# Side-chain requirements of a minibinder against a NodT-family efflux protein

A helical surface that mixes aliphatic side chains with amides and charged groups poses a chemical problem: a binder has to cover the nonpolar atoms without leaving the polar ones buried and unpaired. The site examined here was such a surface, on a NodT-family outer membrane factor (OMF) lipoprotein of an efflux transporter from Bacteroidota.

Target sequence, possibly a single domain of the protein: MNWQKAQDRVYVQAVDQANENFRIVKDKYDNGVADTDDLLEADVQQLQSRINLAIGKANTVEKYYDLLLTNGEINQK

Starting minibinder, 77 residues: SMDEAQEEFTRAIRRVARAPELDPELLAELIEALRRLLDEVGDDPEVHAEIVDLVADKLKGVYPDFDKDAFREAVNQ

A model of the two together, with the target as the first chain:
């Protein structure tokens, strides 16, 4: 569980980083420094970071149940 | 593998989003890449729905006339 919490924190940090990058790129775009391709790439990175977080949360739940089954903590009916 | 599925998905979403109009062939490739990604994630329908909704919301942001319900149905076929 604790190693998965560290992985989940990495995914949350990646989402925060992608959000900040989007703000920066959007400001550059509004000032004519970045182009539409730059903004699109920042947007795609935001999407990918959120997908990675969803996948990471799913892996945490699965590994927790695998650990409990291995230790006999979940009643296998 | 998950890494290959994510790379294929990332390429597919970039191609769709960069097209000047919603291209049916590129959309079909995106749906196939998304299905392969979902296969790597596991069987949790809530996680699948979350990922599909993230993608659908993104496409709606790029293409204002995008039909998110049709997209969800197509992915789940």
């Amino acid at each position: 569980m604790n190693w998965q919490k560290a992985q989940d924190r990495v995914y949350v940090q990646a989402v925060d980083q992608a959000n900040e990058n989007f703000r920066i790129v959007k400001d550059k775009y509004d000032n004519g420094v970045a182009d539409t391709d730059d903004l699109l790439e920042a947007d795609v990175q935001q999407l990918q970071s959120r997908i990675n977080l969803a996948i990471g949360k799913a892996n945490t739940v699965e590994k927790y149940y695998d650990l409990l089954l291995t230790n006999g903590e979940i009643n296998q009916k | 593998s998950m890494d290959e599925a994510q790379e294929e998905f990332t390429r597919a979403i970039r191609r769709v989003a960069r097209a000047p109009e919603l291209d049916p062939e590129l959309l079909a490739e995106l749906i196939e890449a998304l299905r392969r990604l979902l296969d790597e994630v596991g069987d949790d329908p809530e996680v699948h729905a979350e990922i599909v909704d993230l993608v659908a919301d993104k496409l709606k942001g790029v293409y204002p006339d995008f039909d998110k319900d049709a997209f969800r149905e197509a992915v789940n076929q």

All structures and binding effects described here were computed, and none was measured. Each candidate was made by mutating the running best and was then compared with it.

## Helix 1 and the target's amides

The Q6K/T10Q candidate was predicted to bind more tightly than the starting design. On binder helix 1, K6 kept the hydrogen bond that glutamine had made to target N52. Q10 likewise kept threonine's hydrogen bond to target Q48, but also packed against that residue. The longer reach of Q10 may explain the gain, although neither mutation was tested alone. Both were carried forward.

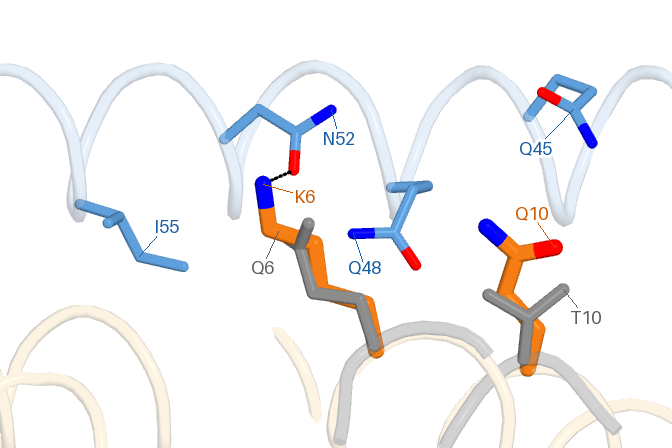
Q6K/T10Q, with old side chains in gray, new ones in orange and target Q45, Q48, N52 and I55 in blue. Only one of the repeated predictions is pictured each time, with dashes for its possible hydrogen bonds; only those that persist from model to model count as bonds in the text.

## The middle of the site, around target L47, R50 and I51

Following I13W/L54E/V55L, predicted binding was weaker, and the candidate was dropped. On helix 1, I13 had lain against target V44 and L47; tryptophan kept L47, lost V44 and hydrogen-bonded to target D43. On helix 3, L54 had covered target R50 and I51, whereas glutamate formed a salt bridge with R50 and lost I51. Binder position 55 remained marginal. The new polar bonds may not have repaid the lost nonpolar contact, but the mutations were not separated.

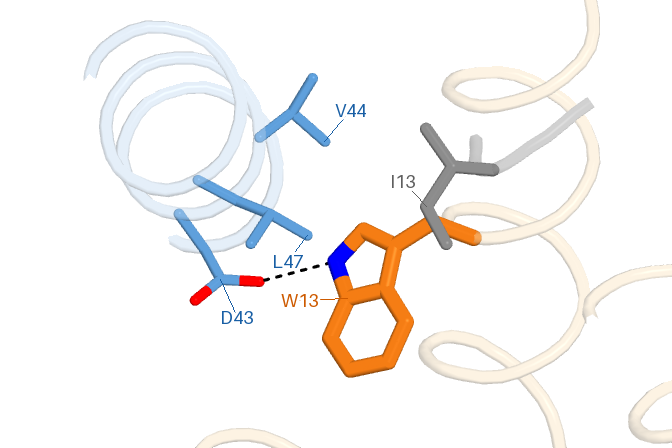
I13W beside target D43, V44 and L47.

Once L54K was made alone, the modelled interaction was severely undermined. No reliable bound arrangement emerged, so the lysine's contacts are unknown. A positive charge next to target R50, replacing leucine's nonpolar contact with target I51, is a plausible cause.

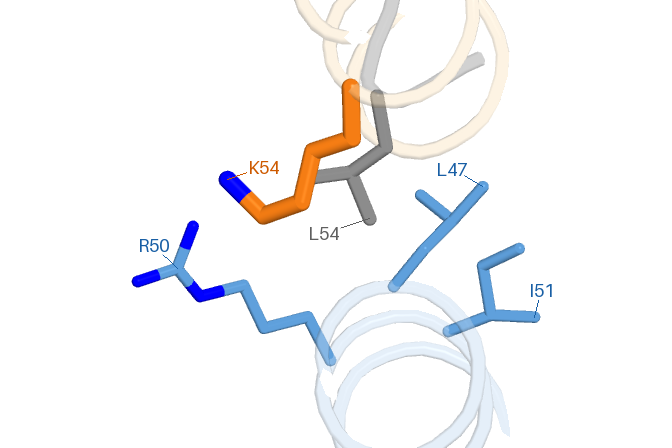
L54K beside target L47, R50 and I51.

Introducing L54W gave far looser predicted binding, again without a dependable model of the complex. Tryptophan is largely nonpolar, so hydrophobicity alone seemed insufficient here. Its broad, rigid ring may not fit where leucine lay against target R50 and I51.

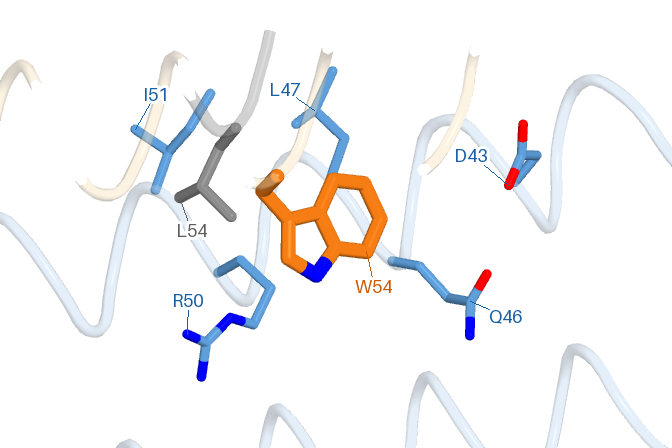
L54W among target D43, Q46, L47, R50 and I51.

## The stretch from target L47 to V61

Bearing F9Y/V41G/V47F, the binder was predicted to bind far less strongly. Previously, F9 on helix 1 had contacted target L47 and I51, V41 on helix 2 had met target I55, and V47 on helix 3 had met target A58. The candidate could not be placed with confidence. A buried hydroxyl, a helix-weakening glycine and an added ring were all possible causes.

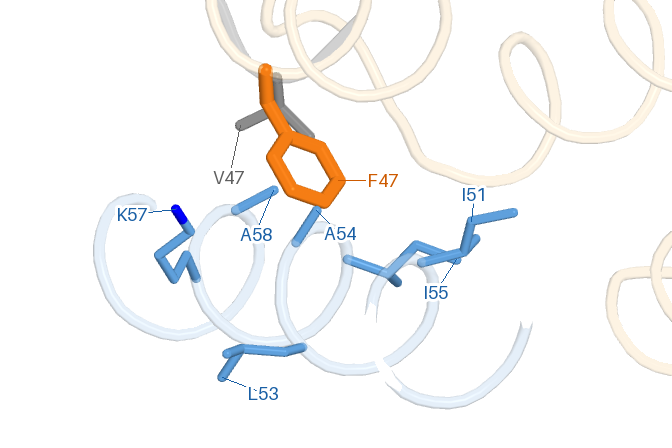
V47F, with the variant laid onto the earlier design's pose, near target I51, L53, A54, I55, K57 and A58.

The M2S candidate was predicted to bind about as tightly as the running best and was not retained. Methionine, in the binder's N-terminal loop, had rested on target I55, while serine made no persistent contact. That peripheral packing therefore appeared dispensable.

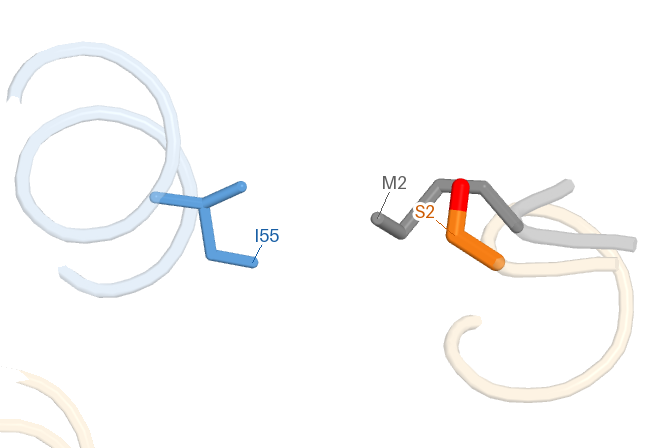
M2S beside target I55.

Following L54R, computed binding was much weaker, and no trustworthy pose was found. As with lysine, a cation replaced the leucine that had lain against target R50 and I51. Charge repulsion and the loss of a well-fitted nonpolar group could account for both results.

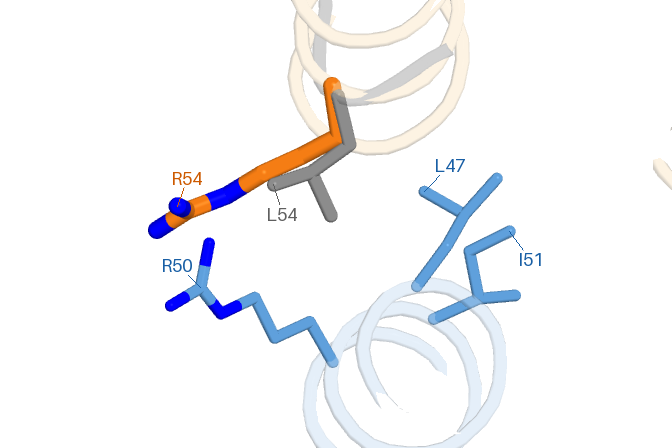
L54R, with the variant laid onto the earlier design's pose, near target L47, R50 and I51.

Once L37M was made, the modelled interaction stayed about as strong as in the running best. Leucine on binder helix 2 had only grazed target I51 and I55, and methionine reached far enough to pack against target I51. The extra contact brought no evident benefit, and leucine was kept.

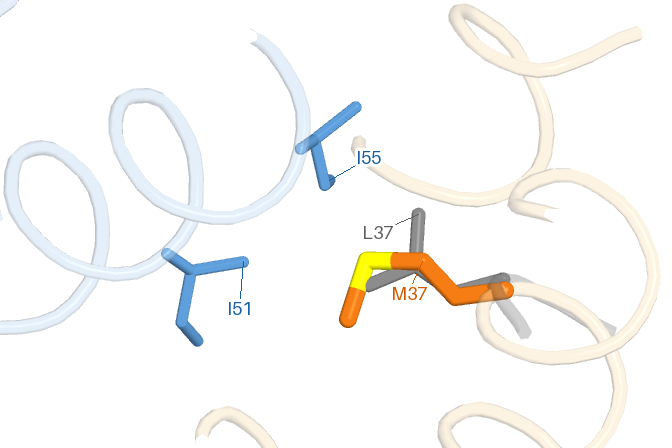
L37M beside target I51 and I55.

Introducing L37D gave much looser predicted binding. Aspartate made no lasting target contact, and packing was lost between binder M2 and target I55, while that of binder Q10 shifted from target Q48 to V44. These small changes hardly explain so large an effect. Since methionine was tolerated, the likelier cost was a charge in nonpolar surroundings, perhaps within the binder's own core.

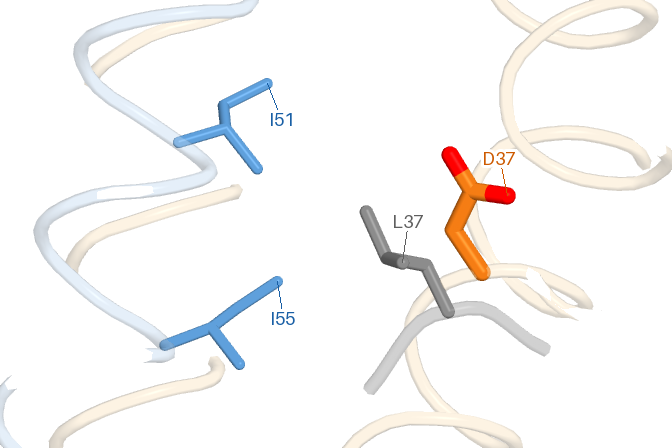
L37D beside target I51 and I55.

Bearing V47F alone, the binder was predicted to bind less strongly. Valine had contacted target A58, and phenylalanine spread across target K57, A58 and V61. The broader contact does not explain the decline; the ring may have been too bulky for the helices to settle together. The running best still carried only Q6K/T10Q.

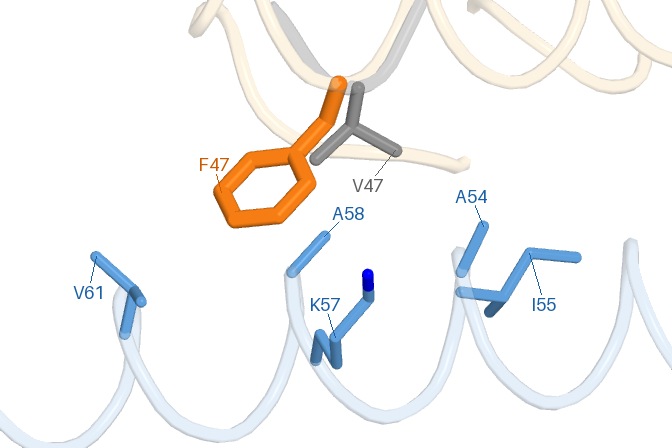
V47F among target A54, I55, K57, A58 and V61.

## Helix 1 opposite target L40

The A17L candidate was predicted to bind more tightly than the running best. Alanine had scarcely reached target L40, whereas leucine packed against it, probably shielding more nonpolar surface from water. Farther along helix 1, binder Q10 gained packing with target V44 and a hydrogen bond to target Q45, so some of the benefit may have been indirect. A17L was carried forward.

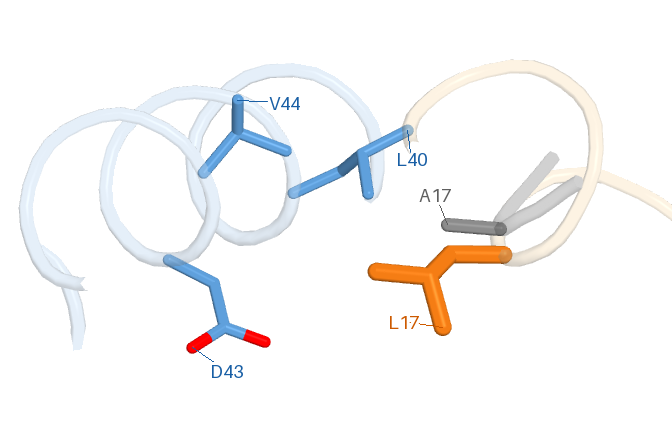
A17L beside target L40, D43 and V44.

## The face formed by helices 2 and 3

Following L37V/D44L/L54Q, predicted binding was weaker. Binder V37 remained marginal, and L44, in the loop before helix 3, packed against target A58, which aspartate had only brushed. Q54 kept leucine's contact with target R50 but lost target I51, as glutamate had. That loss may have contributed, although binder Q10 also lost target V44 and Q45, and binder V41 lost target I55.

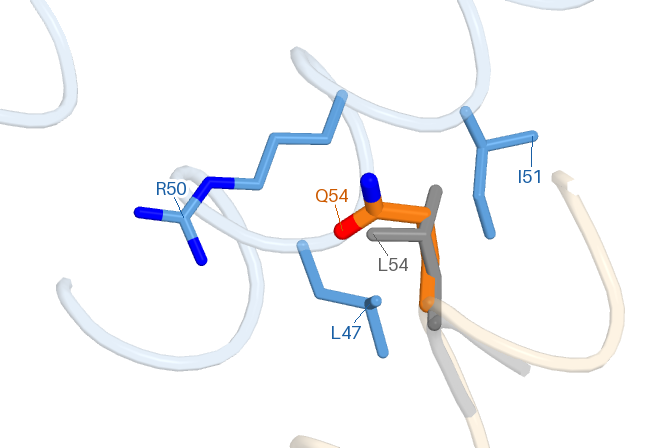
L54Q beside target L47, R50 and I51.

Once V52A/K58R was made on helix 3, the modelled interaction was undermined. Neither residue at binder position 52 engaged the target steadily. R58 reproduced lysine's packing against target D43 and L47 and its salt bridge with D43. The contacts thus left this result unexplained.

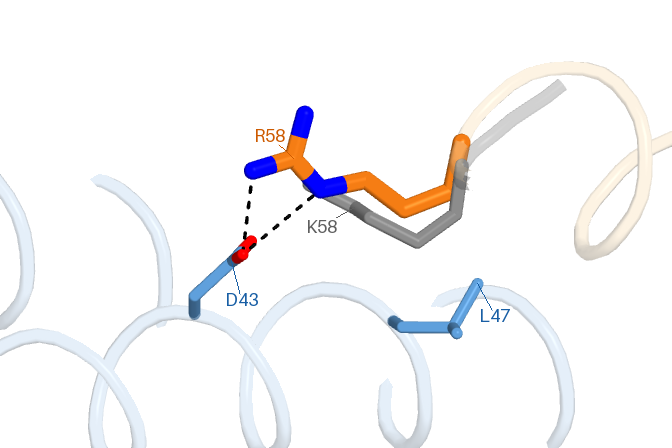
K58R beside target D43 and L47.

Introducing L37M/V55I left predicted binding about steady, and the running best was unchanged. Both original residues had been at the fringe of contact. Binder M37 now packed against target I51, and binder I55 against target L47 and I51. Slightly more nonpolar contact here was tolerated but seemed to add little.

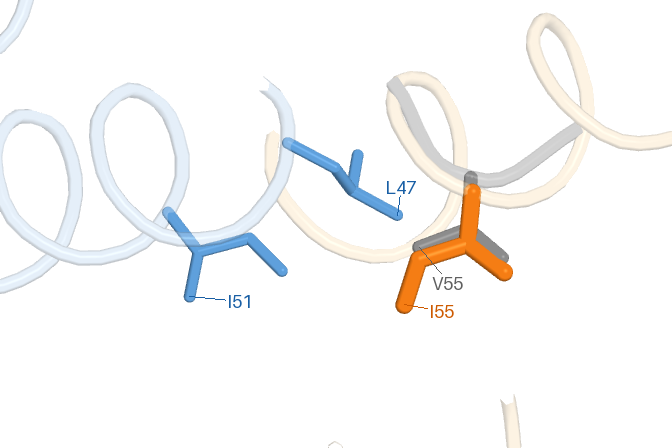
V55I beside target L47 and I51.

## The acidic end of the site and positions along the binding face

Bearing R14K/D44S/V47A, the binder was predicted to bind more strongly. On helix 1, K14 kept arginine's salt bridge with target E41 and its contact with target V44, and added target L40. Lysine's flexible hydrocarbon stem and charged tip plausibly suit an acid flanked by aliphatic residues. Binder S44, like aspartate, only skimmed target A58, while A47 drew back from target A54 and A58, where valine had packed. All three mutations were carried forward, with their separate contributions unresolved.

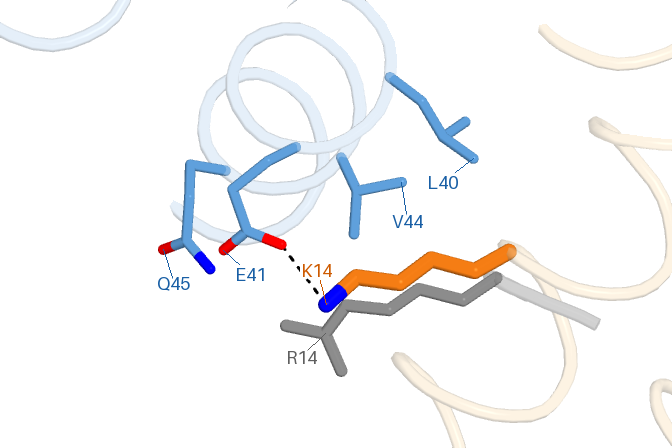
R14K among target L40, E41, V44 and Q45.

The K6D/L17R/A47V candidate was predicted to bind less tightly than the running best. The short aspartate lost lysine's hydrogen bond to target N52 and most of its contact with target Q48. Binder R17 kept target L40 and added a salt bridge with target D43, and V47 regained target A58. Elsewhere, binder Q10 lost target V44 and K14 lost target L40. The losses along helix 1 may have outweighed the new ion pair.

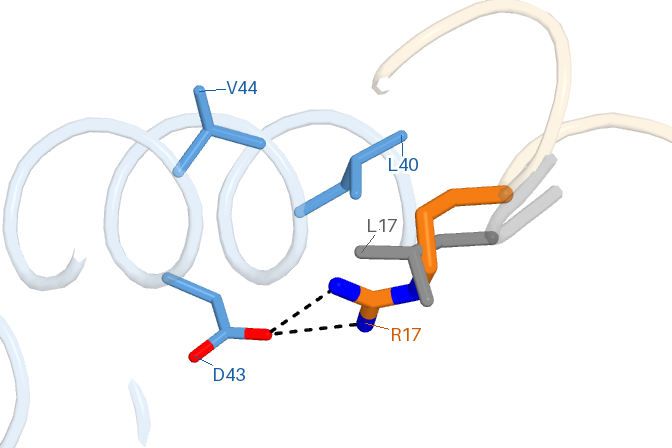
L17R beside target L40, D43 and V44.

Following Q10T/K14R, which restored two starting residues, computed binding was weaker. Threonine held target Q48 but lost glutamine's contacts with target V44 and Q45. Arginine kept target E41 and V44 but lost L40. This supported the value of binder Q10 and K14 as a pair, without showing which mattered more.

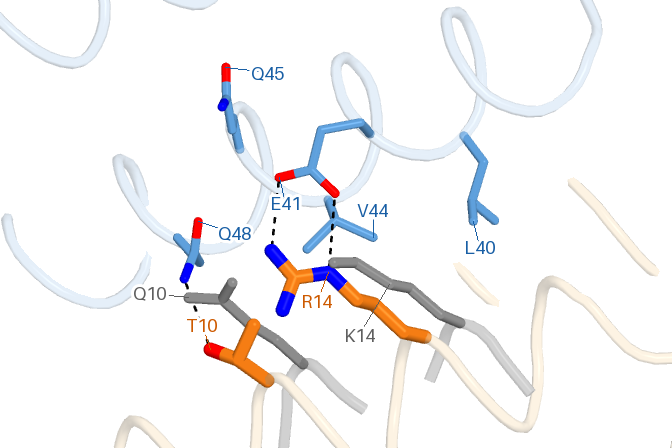
Q10T/K14R among target L40, E41, V44, Q45 and Q48.

Once F9V/R18W/L54Q was made, the modelled interaction was greatly weakened. Valine lost phenylalanine's contact with target L47 and hardly reached target I51, which Q54 also gave up. On helix 1, W18 lay against target D37 and L40 but could not form arginine's salt bridge with D37. Hydrogen bonds to target Q45 and N52 disappeared too. Uncovering the nonpolar centre probably contributed, though no single mutation could be blamed.

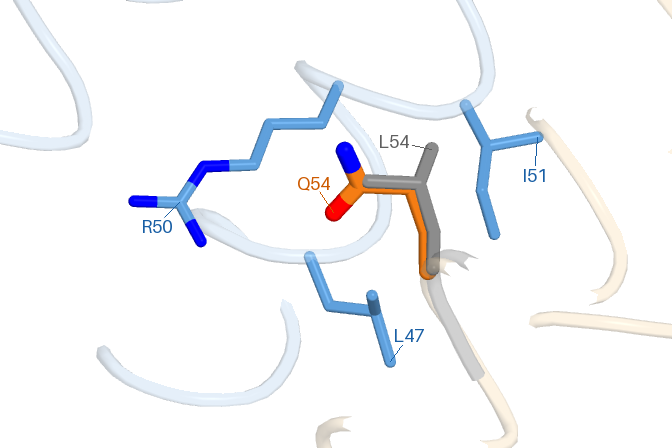
L54Q with target L47, R50 and I51.

Introducing K14H/V55Y gave far looser predicted binding, with no reliable complex to inspect. Histidine is shorter than lysine and mostly neutral, so it would be unlikely to preserve the salt bridge with target E41. Tyrosine may have crowded the space near target L47 and I51, which valine had only grazed and where isoleucine had fitted.

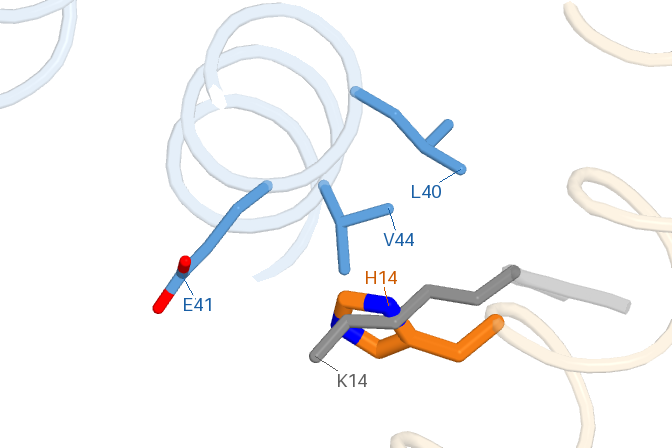
K14H beside target L40, E41 and V44.

## The whole interface

The overall best design carried Q6K/T10Q/R14K/A17L/D44S/V47A. It was predicted to bind far better than the starting design, and its interface was modelled with confidence.

Final sequence: SMDEAKEEFQRAIKRVLRAPELDPELLAELIEALRRLLDEVGDSPEAHAEIVDLVADKLKGVYPDFDKDAFREAVNQ

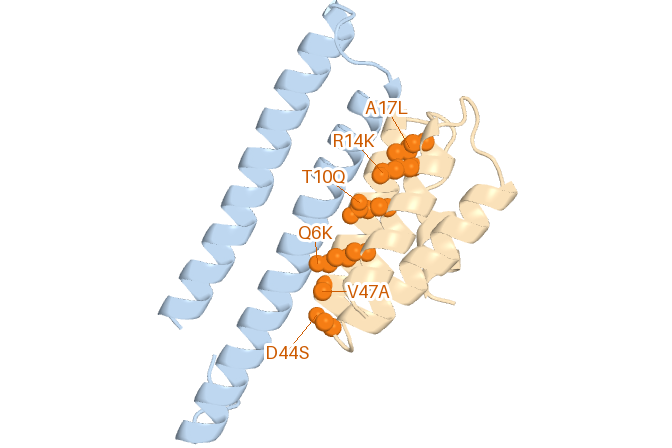
The final complex, with the target in pale blue, the binder in pale orange and side chains that differ from the start as orange spheres.

The predictions favored a nonpolar centre, with binder F9, I51 and L54 gathered on target I51 and binder V41 on target I55. The evidence was firmest for leucine at position 54, where lysine, arginine and tryptophan were each very costly, and combinations containing glutamate or glutamine also fell behind.

Along helix 1, they favored leucine over alanine at position 17, facing target L40, with I13 retained against target V44. The surrounding positions held long side chains that both pack and make polar bonds: binder K6 to target N52, Q10 to Q45 and Q48, K14 to E41, R18 to D37 and, on helix 3, E50 to K57 and K58 to D43. Support for these came from combined mutations or from the modelled contacts alone.

The predictions argued against charge or a bulky ring at binder position 54, aspartate at 37 and phenylalanine at 47. Extra packing from positions 37 and 55 brought no clear gain, so the predictions favored side chains matched in size and polarity to their patch of the target over added contact as such.